# A nanobody against a YkvA family protein

The target was a YkvA family protein from Sulfurimonas sp., possibly a single domain of it. Its site was largely hydrophobic, combining helical surfaces with a neighbouring loop and short strand. All structures and binding effects described here were predicted by a model, and none is an experimental finding.

Target sequence: MSTNPPNVEKISELSHTYNAQQTAAAMPSYQKKSWFSDFKLLYEMISEKKFQLQSTTMLSVGGALAYVVLPTDVVPDFIPLMGWVDDALVLKIVMDSAKGEINRFRQFKVNGIL

Starting nanobody: QVQLQESGGGLVQAGGSLKLSCTASGLTSSILAMGWFRQIARKKREFVASIITVGGSTNYLDSVKGRFIISRDDAKNTLYLQMNSLKPEDTAVYYCAAITIIDFFLNGGQFAYWGQGTQVTVSS

Residues are numbered sequentially along each chain, without an antibody numbering scheme. At the start, the nanobody's F47, S50 and F111 met the target's L81, while its CDR3 residues I101 and F105 rested on the target's helices. Each step altered the template, meaning the best design so far, and was compared with it.

## CDR1 and the surface around the target's M82

The first step, S29D/L32V in CDR1, came out behind in the prediction. S29 had grazed the target's I93, and L32 had lain against its M82, L89 and I93. A charge beside that nonpolar patch may have been unwelcome, but the variant had no reliable pose in which to separate the two changes.

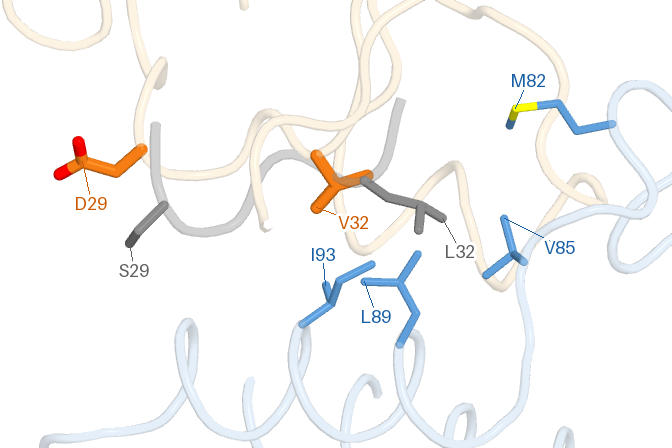
S29D/L32V near the target's M82, V85, L89 and I93, with old side chains gray, new ones orange and target residues blue. Each close-up shows one of several predicted models, with close polar atoms joined by dashes; a bond that most other predictions lack is treated as absent in the text.

L32V/N59F/F105T/L106I also fell behind the starting design, again without a dependable pose. N59 had hydrogen-bonded to the backbone of the target's P80, which a phenylalanine side chain cannot do. F105 had covered the target's G63, A64, Y67 and V90, a broad surface for threonine to fill, whereas L106 had no lasting contact. Either of the first two losses could have mattered.

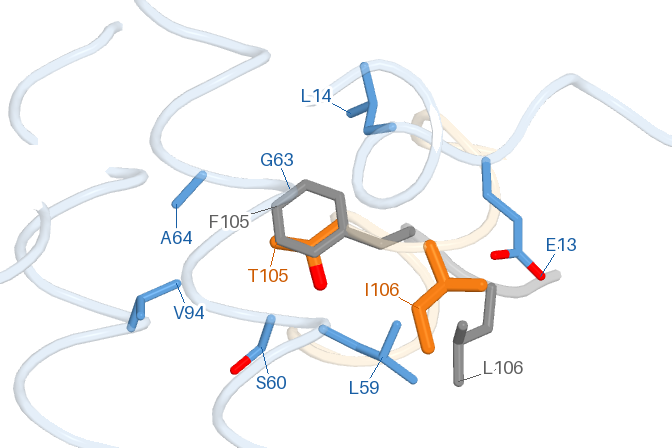
F105T and L106I with the target's E13, L14, L59, S60, G63, A64 and V94.

With I99M in CDR3, the prediction stayed about level. Methionine settled against the target's M82, which isoleucine had only brushed, and the nanobody's I52 also gained contact with M82. The extra packing brought no clear benefit, and the template was unchanged.

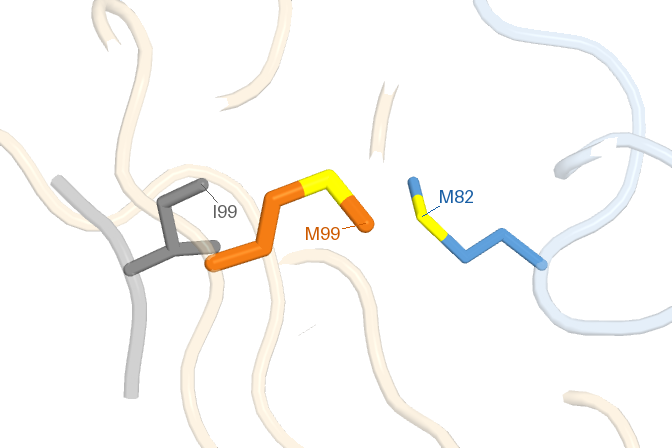
I99M beside the target's M82.

L32V/G55D/N107R/F111V came out ahead in the prediction and became the template. The pose shifted, and the nanobody's A33 moved from the target's M82 to L81. V32 still lay on M82 and I93, while V111 only skimmed L81. At previously unengaged positions, D55 in CDR2 approached the target's L89 and K92, a suitable neighbour for an acid, and R107 in CDR3 just reached its S12. No single change could be credited, but valine at 32 was evidently compatible with a gain.

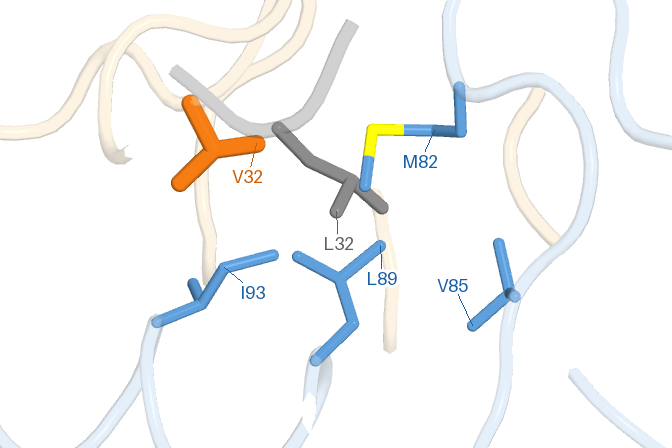
L32V with the target's M82, V85, L89 and I93.

## CDR3 and the surroundings of the target's L81

L106A in CDR3 finished level with the new template. Leucine had made only glancing contact with the target's S12 and S15, and alanine did likewise with S12 and E13. The larger side chain apparently contributed little in this pose, and the change was not kept.

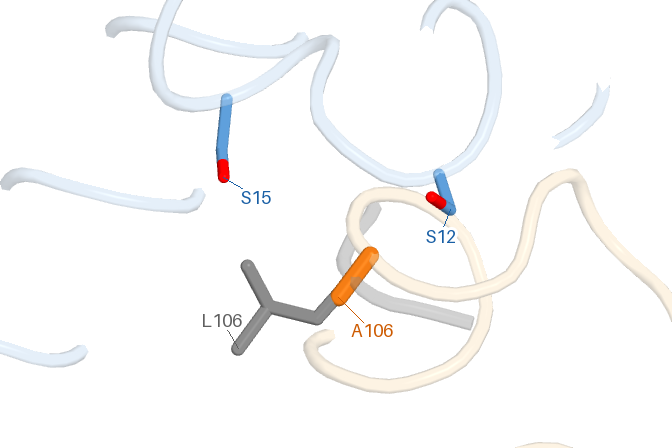
L106A near the target's S12 and S15.

The pair I52L/I99F came out far behind in the prediction. I52 in CDR2 had rested on the target's M82, and I99 on its L81. Both replacements were hydrophobic, so shape was a likelier problem than polarity: leucine branches differently, and phenylalanine adds a rigid ring. No convincing pose remained to test that idea.

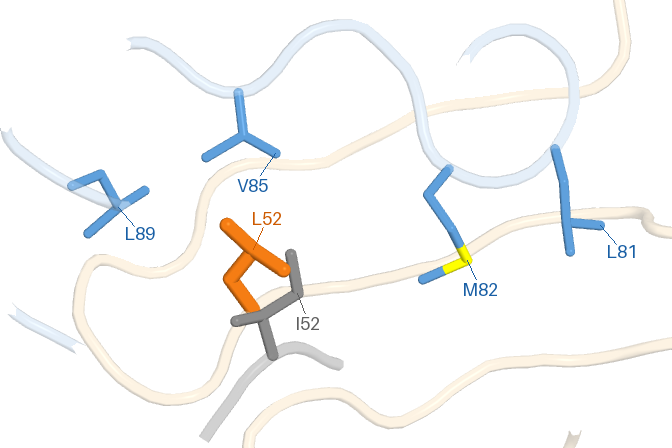
I52L with the target's L81, M82, V85 and L89.

A97S, at the base of CDR3, made little difference to the prediction. Both side chains lightly touched the target's L81, although the nanobody's V32 lost its packing on M82. A small polar group seemed tolerable here, but it was not carried forward.

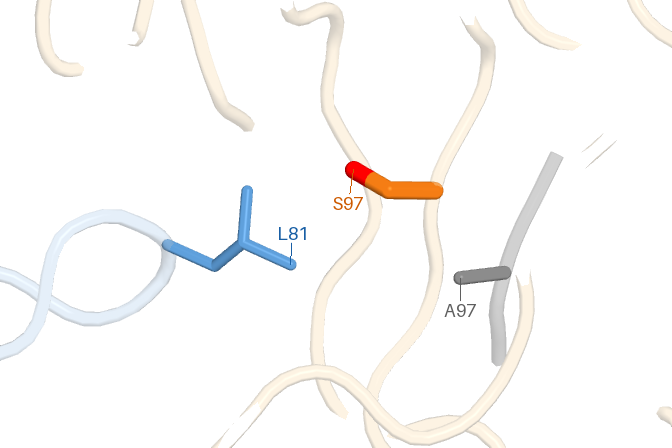
A97S beside the target's L81.

S50V/A97M/A98L/I101F landed far behind the template, with no trustworthy pose. Valine removed the S50 hydroxyl at a position that had hydrogen-bonded to the backbone of the target's L81. A97 and A98 had both bordered L81, where larger residues may have crowded it. I101 had fitted against the target's S60, I93 and V94, perhaps leaving too little room for a ring.

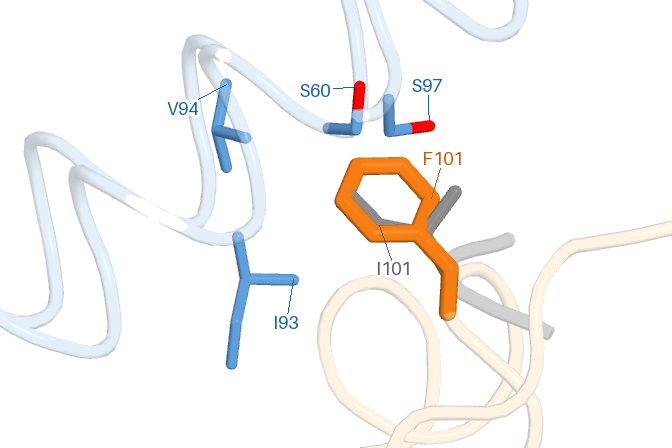
I101F with the target's S60, I93, V94 and S97.

For F104G/G109R, both in CDR3, the prediction put the design far behind and left its placement uncertain. F104 had covered the target's I79, M82 and V85, and glycine offered no side chain in return. G109 had passed close to the target's I11 and I79, a nonpolar setting that may have suited arginine poorly.

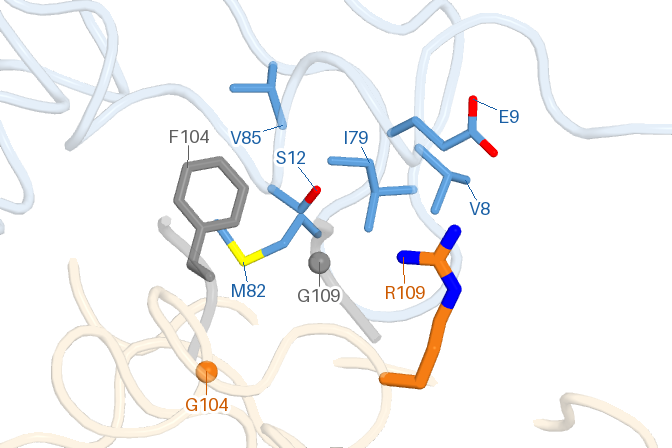
F104G/G109R laid onto the template's pose, with the target's V8, E9, S12, I79, M82 and V85.

M34K/N59K/I101S/F105N likewise came out far behind, without a settled pose. M34 had barely reached the target's L81, and N59 had no steady partner in this template. I101 and F105, however, had together covered the target's L14, S60, G63, A64, V90, I93 and V94. Small polar replacements probably gave up much of that packing, though the lysines could also have contributed.

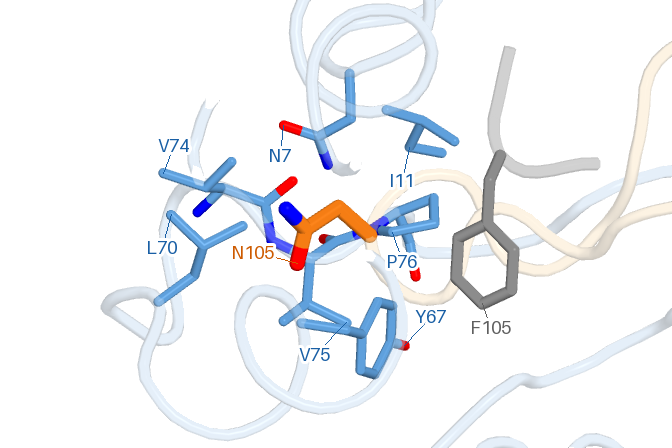
F105N laid onto the template's pose, with the target's N7, I11, Y67, L70, V74, V75 and P76.

## CDR2 beside the target's W84 and L89

S57R came out ahead in the prediction and was adopted into the template. Serine had made no steady contact, whereas arginine reached the edges of the target's W84 and L89. Elsewhere, the nanobody's N59 gained a hydrogen bond to the M82 backbone, A97 packed against L81, and I102 met L59. Since arginine's own contacts were light, the gain may have come partly from better seating of the whole interface.

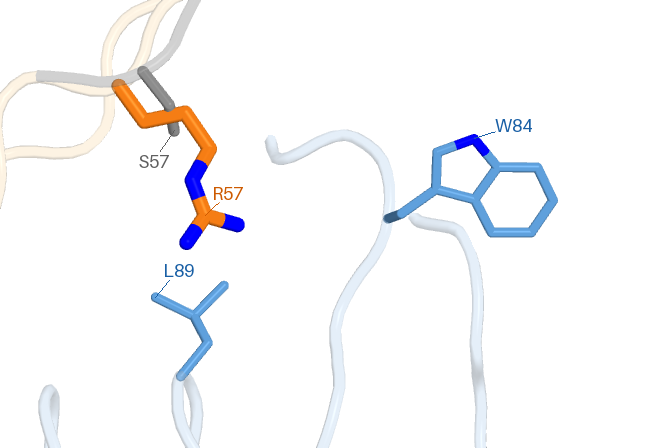
S57R near the target's W84 and L89.

I52L/R57G/I99L/V111F ended far behind in the prediction, in a shifted pose. L52 kept contact with the target's M82 and L89, and F111 pressed more fully on L81 than valine had. However, G57 lost touch with W84 and L89, and L99 only grazed L81 where isoleucine had packed on both L81 and M82. The nanobody also lost A97's packing on L81, I102's on L59, and a backbone hydrogen bond from F105 to the target's S15. One improved contact apparently could not offset losses spread across the site.

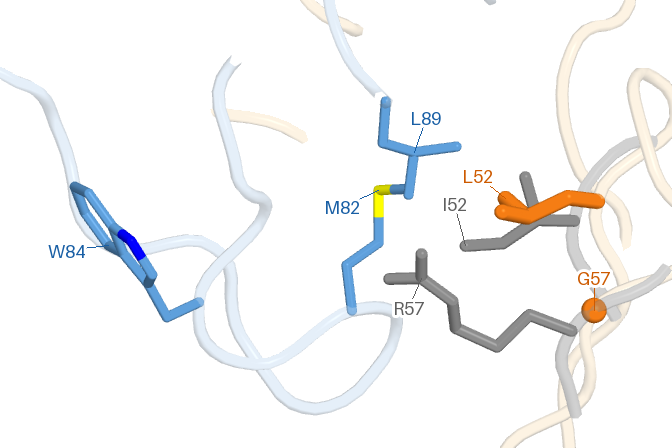
I52L and R57G with the target's M82, W84 and L89.

## CDR3 along the target's N-terminal segment

The prediction placed R57Y/R107N behind the template. Tyrosine failed to keep arginine's light contacts with the target's W84 and L89. N107 preserved R107's hydrogen bond to the target's S12, as a bond between backbones could. The contacts therefore pointed to position 57, although neither change was isolated.

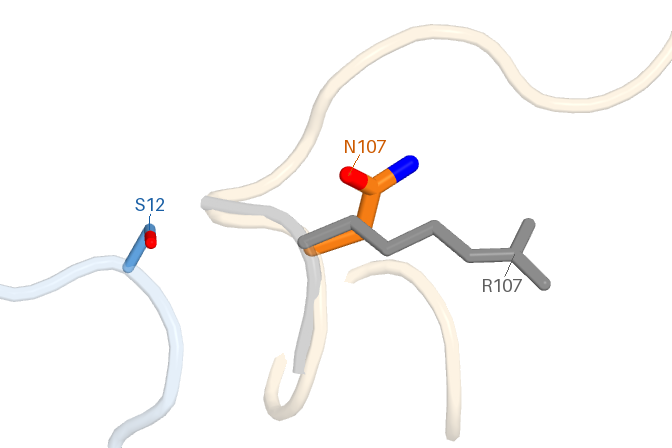
R107N beside the target's S12.

L106A, made on the template that now carried R57, came out behind in the prediction. Leucine here lay against the target's S15 and H16, while alanine merely brushed E13. Backbone hydrogen bonds on either side also disappeared, from the nanobody's F105 to S15 and from its G108 to S12. Leucine probably helped hold the two backbones together, which would explain why a previously neutral change now carried a cost.

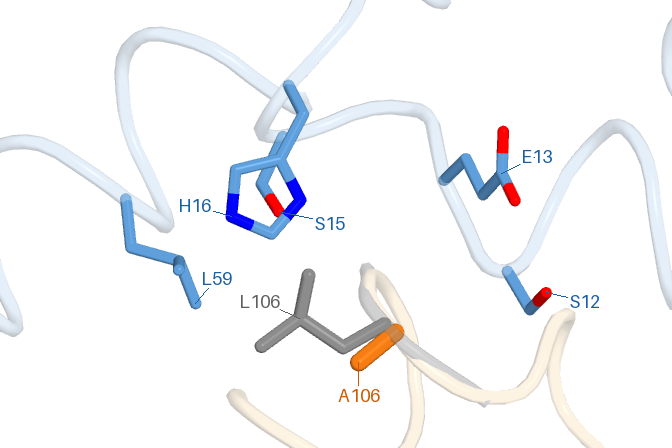
L106A with the target's S12, E13, S15, H16 and L59.

I99M/F104L came out ahead in the prediction and became the template. Position 99 exchanged the target's L81 for I79 while keeping M82. F104 had contacted the target's Y67, I79, M82 and V90, whereas leucine lay on M82 and I93. The two flexible side chains may have shared this nonpolar surface better, even though the nanobody's F47 lost L81 and its R57 came near the like-charged K92 of the target. I99M alone had been neutral on an earlier template, so the credit could not be divided.

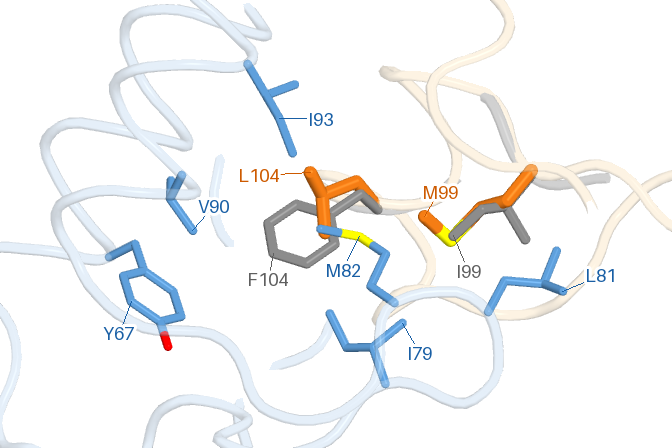
I99M/F104L with the target's Y67, I79, L81, M82, V90 and I93.

With I52L/A97N/F105R/L106Y, the design came out far behind, and no reliable pose was predicted. I52 and A97 had packed on the target's M82 and L81 respectively, and L106 on its S15 and H16. F105 had covered the target's S60, G63, A64, V90 and V94 while forming backbone hydrogen bonds with L14 and S15. Placing arginine on that largely nonpolar patch was a plausible cause, but any of the changes could have shared in the loss.

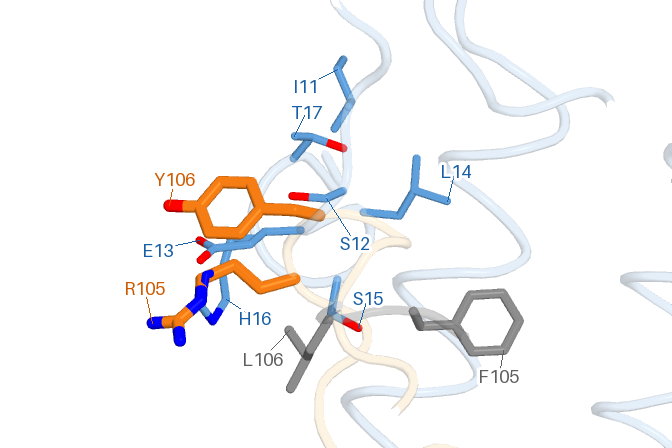
F105R/L106Y laid onto the template's pose, with the target's I11, S12, E13, L14, S15, H16 and T17.

## What the site asked of a binder

The best design carried L32V/G55D/S57R/I99M/F104L/N107R/F111V. It came out far ahead of the start in the prediction, with a confidently modelled interface.

Final nanobody: QVQLQESGGGLVQAGGSLKLSCTASGLTSSIVAMGWFRQIARKKREFVASIITVDGRTNYLDSVKGRFIISRDDAKNTLYLQMNSLKPEDTAVYYCAAMTIIDLFLRGGQVAYWGQGTQVTVSS

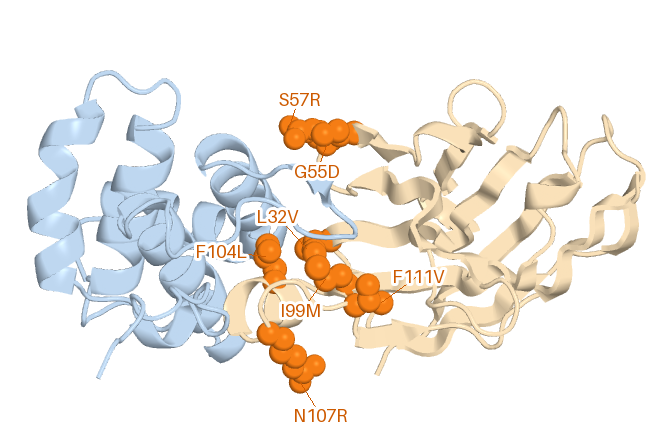
The final complex, with the target pale blue, the nanobody pale orange and side chains that differ from the start as orange spheres.

The predictions favored a nonpolar enclosure for the target's L81 and M82. The nanobody's A33, F37, S50, A97 and V111 surrounded L81, while I52, M99 and L104 covered M82. Small polar side chains, S50 and N59, supplied hydrogen bonds to the backbone of that same stretch.

On the target's helices, the predictions favored aliphatic I101 and I102 and an aromatic F105, whose ring lay over the small G63 and A64. Leucine at 106 mattered once it packed on the target's S15 and H16, amid backbone hydrogen bonds from nanobody residues 105, 107 and 108. Charge was accommodated in CDR2, where D55 formed a salt bridge with the target's K92, and arginine at 57 gave the only gain traced to a single change.

The predictions argued against shortening L106 in that arrangement or replacing R57. They also disfavored every design with a polar residue at 101 or 105, glycine at 104, leucine at 52, or added bulk at 97 and 98. Apart from L106A, those changes always came with others, so they were reasons for caution and could not be blamed individually.